# A nanobody against a DUF7683 domain-containing protein

The target, a DUF7683 domain-containing protein or possibly one domain of it: MKIIRVLEVWEKGMEGGFVGTLPLSNELPLDFLYSLFAAEQDKPDPEMKLSYLLDEARLEALQPFVEQAVDFSQFDYILSAHGVPDYE

The starting nanobody (VHH): ELQLVESGGGLVQAGGSLTVSCAASGFTISRYYMGWSRQAPGKERELVAGITPLGVTFYADTVKGRFTISRDNAKNTLYLQMNSLKPEDTAMYYCARLSLSYGGGYITAYYWGQGTQVTVSG

The site combines target strands, bearing E8, W10, T21, I78 and H82, with neighboring loops, chiefly E11 to F18 and L50 to D55. Residues are numbered sequentially along each chain, not by an antibody scheme.

Every structure and effect on binding here is a computed estimate, presumably reasonable but never measured. Each trial makes replacements in the incumbent, the best design so far, and they carry forward only if the variant overtakes it.

## CDR1 and the nearby loops

Can you say whether Y33->R raises binding? It doesn't; predicted binding falls sharply. In CDR1, Y33 lies against target E8, W10 and S51 and hydrogen-bonds to E8 and S51. The arginine variant cannot be placed reliably, which suggests that a positive charge near E8 is no substitute for the ring and its hydroxyl.

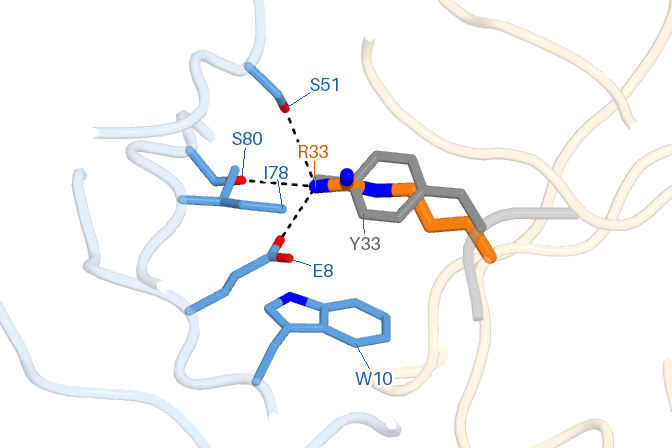
Y33->R, with the old side chain in gray, the new one in orange and target residues including E8, W10 and S51 in blue. Here and below, any dashes link polar atoms that lie close in one sampled model; a bond that most other predictions lack is treated as absent in the text.

Does Y32->Q leave the nanobody binding better or worse than the incumbent? Worse, by prediction. This CDR1 tyrosine covers target G16 and G17 and hydrogen-bonds to the backbone of E15. With glutamine the pose is uncertain; a flat ring probably suits the exposed glycine backbone better than a flexible amide does.

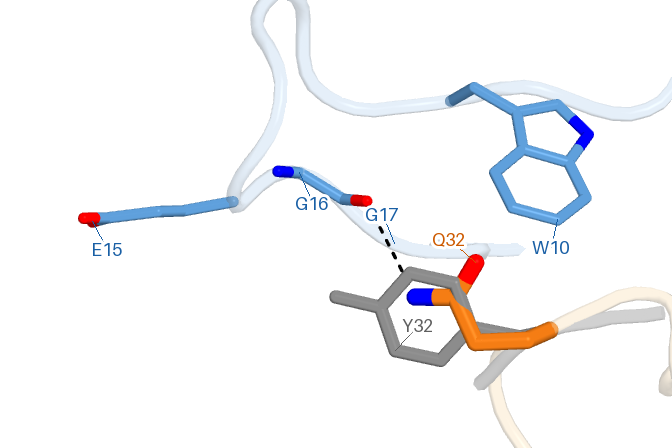
Y32->Q beside target W10, E15, G16 and G17.

Where does a variant with V56->Y and G105->L stand relative to the incumbent? Far behind in predicted binding. V56 in CDR2 rests on target H82, while G105 in CDR3 grazes target L50, S51 and Y52. No dependable pose emerges. Either larger side chain might crowd the interface, but their effects cannot be separated.

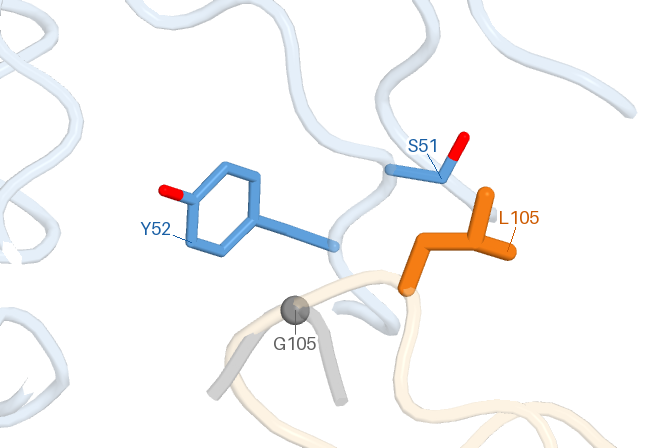
G105->L beside target S51 and Y52.

Would Y32->R make the nanobody bind any differently? Yes, it is expected to bind much more weakly. The ring over target G16 and G17 is removed, and the pose becomes unreliable. Like glutamine, arginine offers hydrogen bonds but presumably lacks the shape to cover this loop.

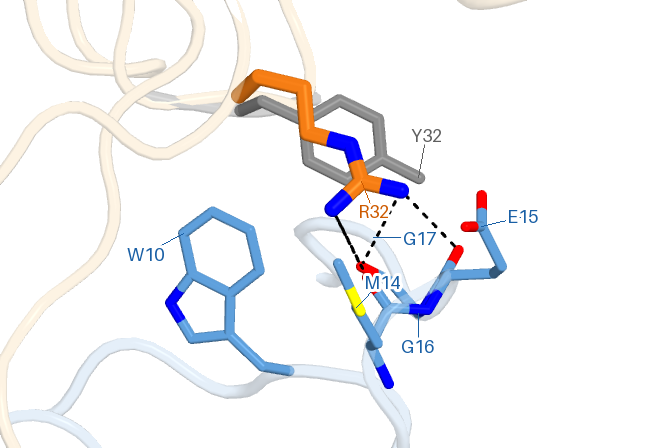
Y32->R beside target W10 and M14 through G17.

## CDR2 and CDR3 around the central patch

Do T52->S and S99->H together do anything to binding? Yes, they strengthen it in the prediction, and both carry forward. Neither original residue keeps a steady hold on the target. Now H99 in CDR3 lies against target M14, S52 in CDR2 brushes target E8, and binder L54 also gains contact with E8. A ring against methionine is a plausible source of the gain, although this trial isolates neither replacement.

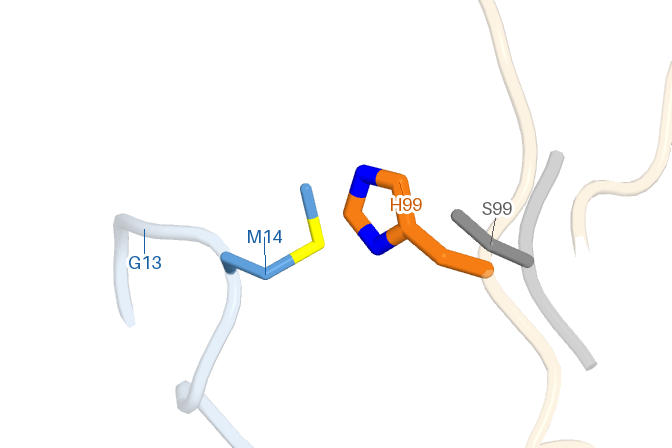
S99->H beside target G13 and M14.

Do Y33->K and S52->T raise binding? They don't; computed binding drops steeply. Lysine removes the ring that meets target E8, W10 and S51, threonine replaces the serine beside E8, and no trustworthy pose remains. Since the starting design docks with T52, lysine is the likelier cause.

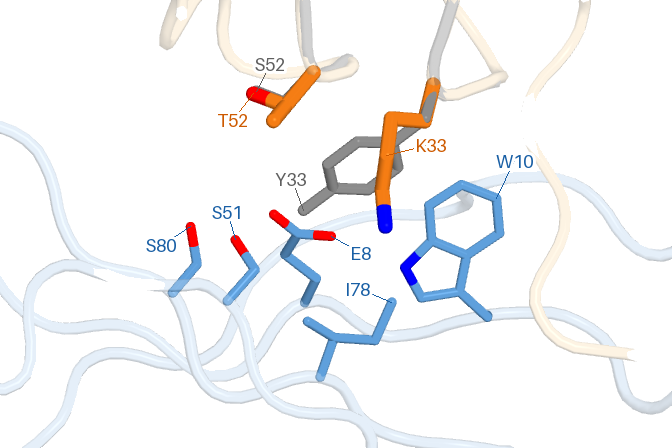
Y33->K and S52->T, laid onto the earlier design's pose, near target E8, W10 and S51.

Is binding better or worse with Y102->F and G104->V in CDR3? It is predicted to be worse. F102 keeps the tyrosine's contacts with target L53, L54 and D55. Where G104 skims target E40, S51 and Y52, valine skims D42, and binder L54 loses contact with target E8. The missing hydroxyl or a less flexible loop could be responsible.

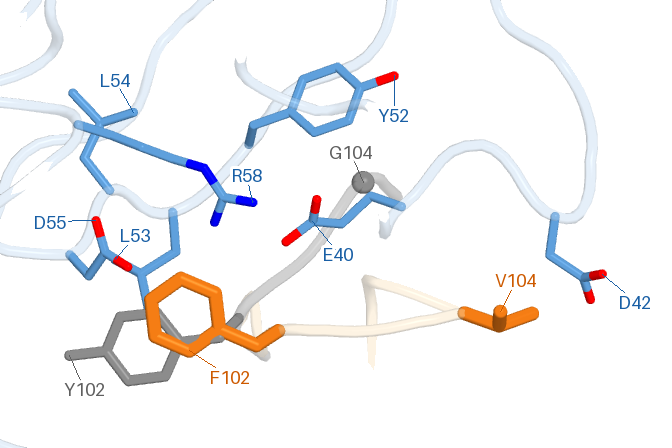
Y102->F and G104->V near target E40, D42 and Y52 through D55.

Where does G105->D stand against the incumbent? Ahead in predicted binding, so it is kept. The glycine lightly touches target L50 and S51, and aspartate only grazes L50. The gains lie elsewhere in CDR3: L100 meets target L53, and Y110 hydrogen-bonds to target E15. Aspartate may therefore work by settling the loop's shape.

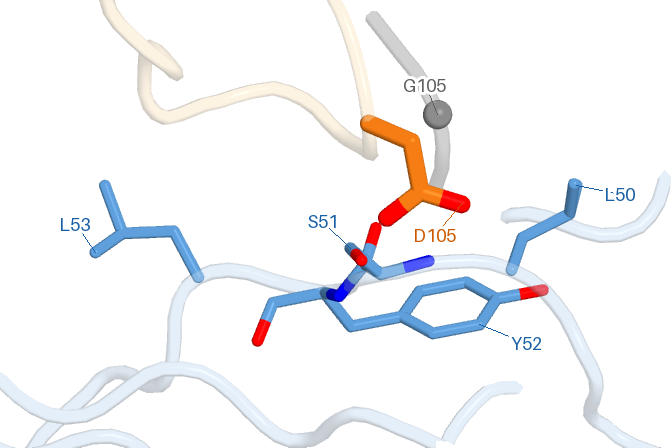
G105->D beside target L50 through L53.

## Around target W10 and F18

Would S30->Y change how the nanobody binds? Yes, modelled binding is far weaker. S30 in CDR1 only just reaches target F18, and the tyrosine variant has no reliable placement. A bulky ring might disturb CDR1, but so faint a contact does not explain the loss.

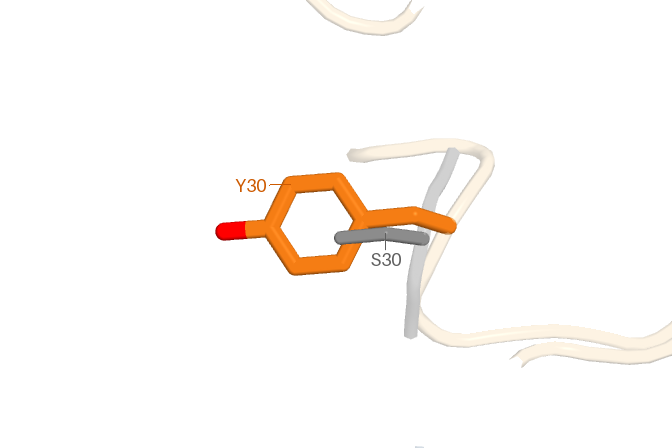
S30->Y, with no target residue close enough to be drawn.

Do P53->E and V56->I in CDR2 affect binding at all? Yes, they are predicted to weaken it greatly. Binder P53 sits against target W10 and F18, and V56 against H82; the variant's pose is uncertain. Putting a charge against aromatic rings looks more costly than enlarging valine, though neither replacement is tested alone.

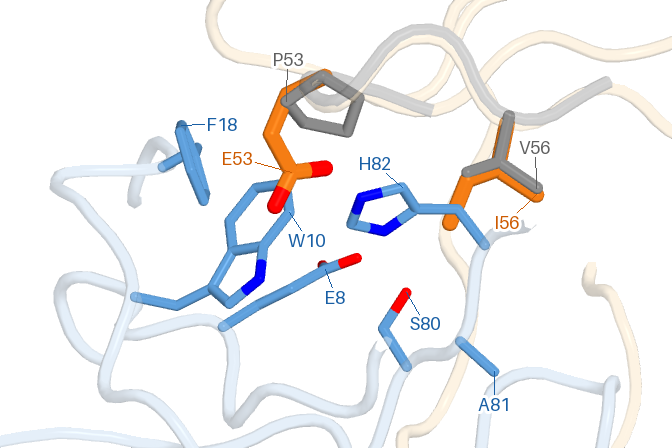
P53->E and V56->I, laid onto the earlier design's pose, near target W10, F18 and H82.

Can you say whether Y33->W raises binding? It doesn't; expected binding is much lower, with no convincing pose. Tryptophan is aromatic, but it is larger and lacks the hydroxyl that tyrosine can offer target E8 and S51. Taken with arginine and lysine, this suggests a need for tyrosine's particular size and chemistry.

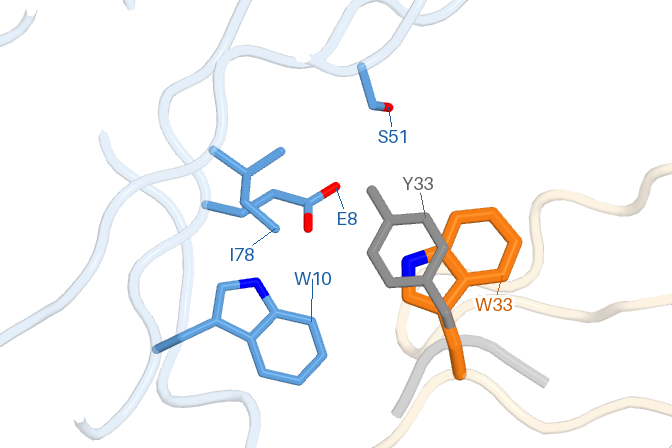
Y33->W among target E8, W10, S51 and I78.

## The target's loops

Does Y102->R leave binding better or worse? Far worse, as computed. Y102 in CDR3 lies along target L53, L54 and D55. Arginine makes no lasting contact, despite the nearby acid, and binder L100 loses target L53. In this design the leucine-rich patch seems to suit a ring better than a charged chain.

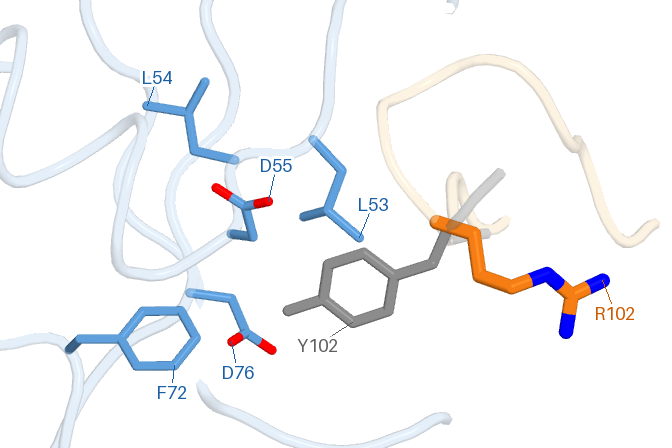
Y102->R near target L53, L54, D55, F72 and D76.

Where does R31->N stand relative to the incumbent? Far behind in modelled binding. R31 in CDR1 forms a salt bridge with target E11, rests on G17 and hydrogen-bonds to the backbone of F18, partly through its own backbone. Asparagine leaves the pose in doubt, probably because a short, neutral side chain cannot replace the charge pairing.

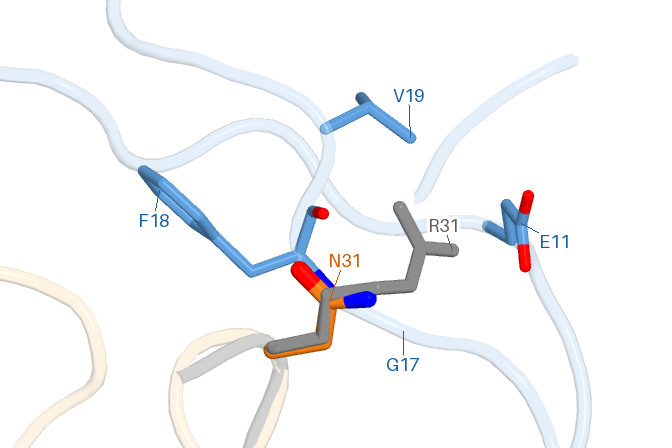
R31->N, laid onto the earlier design's pose, near target E11, G17, F18 and V19.

Would Y102->R with Y110->A bind any differently from the incumbent? No, predicted binding is about the same, and the incumbent stays. R102 gives up the tyrosine's packing and merely brushes target L53, while A110, also in CDR3, loses the contacts with target M14 and E15. Since Y102->R alone does far worse, alanine appears to offset that cost in a way the contacts do not explain.

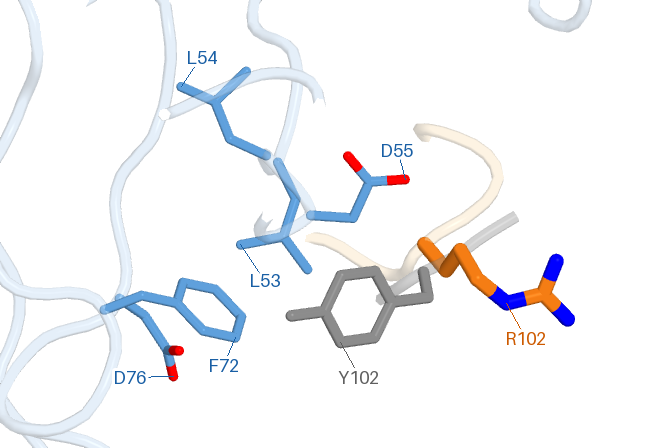
Y102->R beside target L53, L54 and D55.

## Target E8 and its surroundings

Does S52->R do anything to binding? Yes, it weakens predicted binding severely. Where the CDR2 serine hardly reaches target E8, arginine presses against it, forms a salt bridge with it and hydrogen-bonds to target S51. However, binder Y33 loses its packing and hydrogen bond with E8, and binder R31 comes away from target G17. The new salt bridge apparently displaces interactions worth more than it supplies.

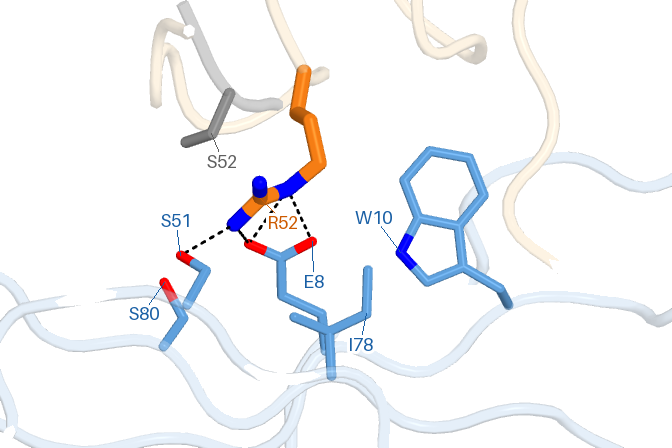
S52->R among target E8, W10, S51, I78 and S80.

## CDR3 and CDR1 across the site

Does I107->L raise binding? It does in the prediction, and the variant becomes the incumbent. Neither side chain at this CDR3 position holds a contact with the target, so the effect is presumably indirect, through loop shape. Binder D105 gains hydrogen bonding to the backbone of target S51, and binder Y33 now meets target I78. In exchange, the hydrogen bonds from Y33 to target S51 and from Y110 to target E15 go, as does V56's contact with target H82.

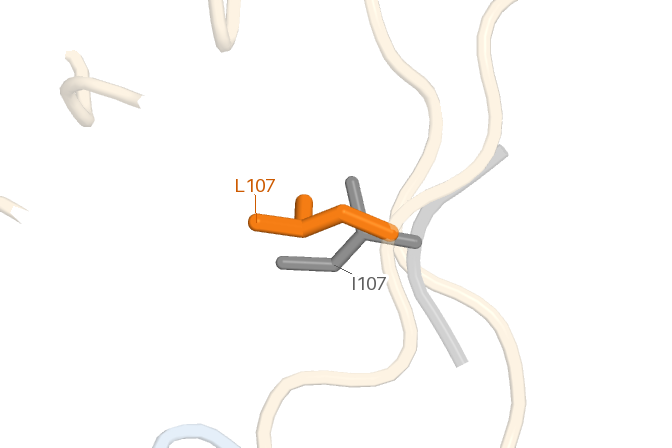
I107->L, with no target residue near enough to appear.

Is binding better or worse after H99->G? Much worse, by prediction. Glycine loses the histidine's contact with target M14, and the nanobody shifts. Binder Y33 no longer lies against target E8, nor L100 against target S51 and Y52. The side chain may brace CDR3, though glycine's flexibility could also contribute.

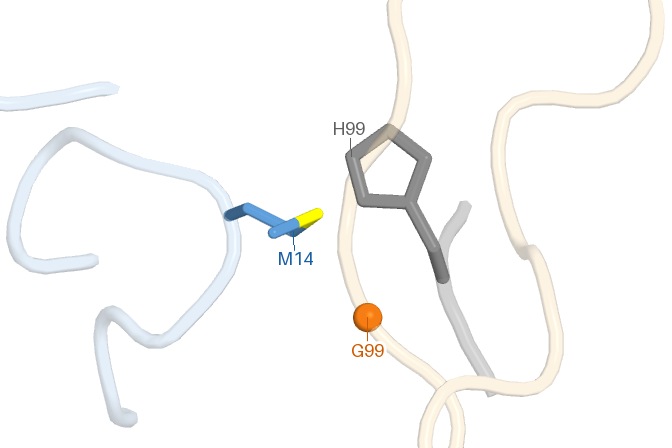
H99->G beside target M14.

Where does R31->W stand against the incumbent? Far behind in expected binding, with no dependable pose. Tryptophan offers a broad surface but cannot reproduce arginine's salt bridge to target E11. As both a small and a large neutral residue fare badly here, charge and reach probably matter.

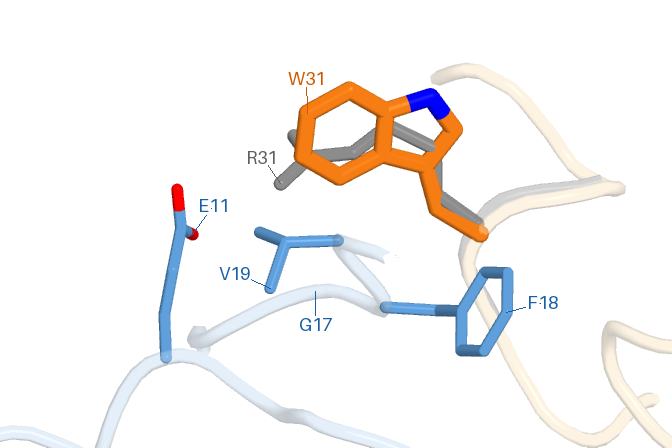
R31->W, laid onto the earlier design's pose, near target E11, G17, F18 and V19.

Would Y32->R with G103->I make any difference to binding? Yes, it is computed to be far weaker. Y32 covers target G16 and G17, while G103 in CDR3 skims target E40, S51 and Y52. The variant cannot be docked with confidence. Y32->R alone is very costly in the starting design and may suffice here, leaving isoleucine's effect unknown.

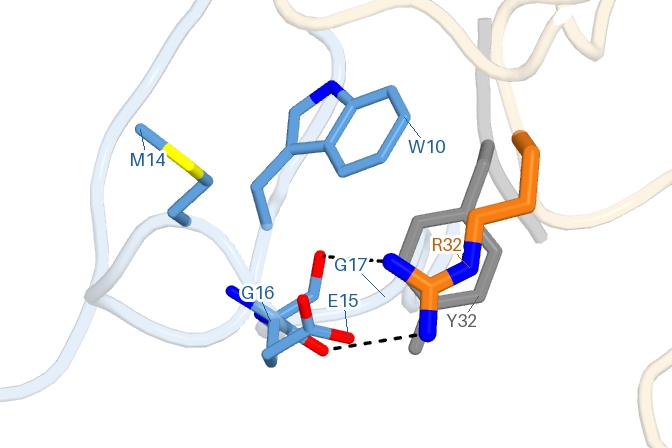
Y32->R near target W10 and M14 through G17.

## What the target wants from a binder

The best design carries T52->S, S99->H, G105->D and I107->L, and is predicted to bind far better than the start, with a confidently modelled interface.

Its sequence: ELQLVESGGGLVQAGGSLTVSCAASGFTISRYYMGWSRQAPGKERELVAGISPLGVTFYADTVKGRFTISRDNAKNTLYLQMNSLKPEDTAMYYCARLHLSYGGDYLTAYYWGQGTQVTVSG

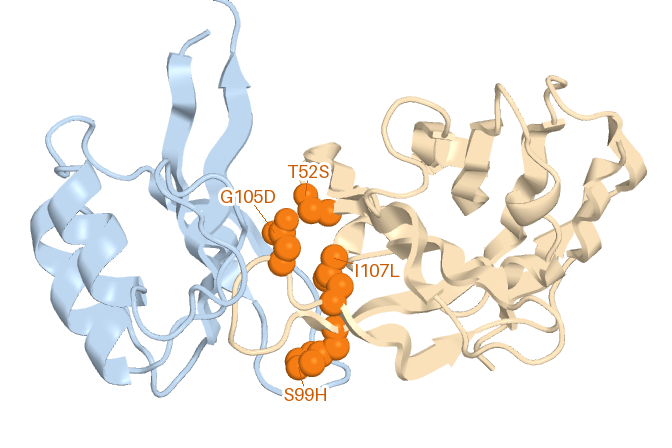
The whole complex, with the target in pale blue, the binder in pale orange and side chains that differ from the start as orange spheres.

The predictions favor an intact CDR1: arginine at 31 to pair with target E11, tyrosine at 32 to cover G16 and G17, and tyrosine at 33 against E8, W10 and I78. In CDR2 they favor a small residue at 52, which leaves Y33 room, alongside nonpolar P53 and L54 over the patch around target F18.

In CDR3, the favored design sets H99 against target M14, L100 against target S51 through L53 and I78, and Y102 against target L53 and D55. Binder D105 bonds to the backbone of target S51, apparently helped from a distance by L107. Binder R97 and Y111 engage target E15, although no trial tests them. The case for Y102 and Y110 is less firm, since replacing both leaves predicted binding level.

The predictions argue against replacing binder residues 31 to 33, and against tyrosine at 30, arginine at 52 or glycine at 99. Charge at 53 and added bulk at 56 or nonpolar bulk at 103 to 105 are suspect, but are seen only in paired replacements. Overall, they favor adjusting the loops around CDR1's contacts while leaving its side chains in place.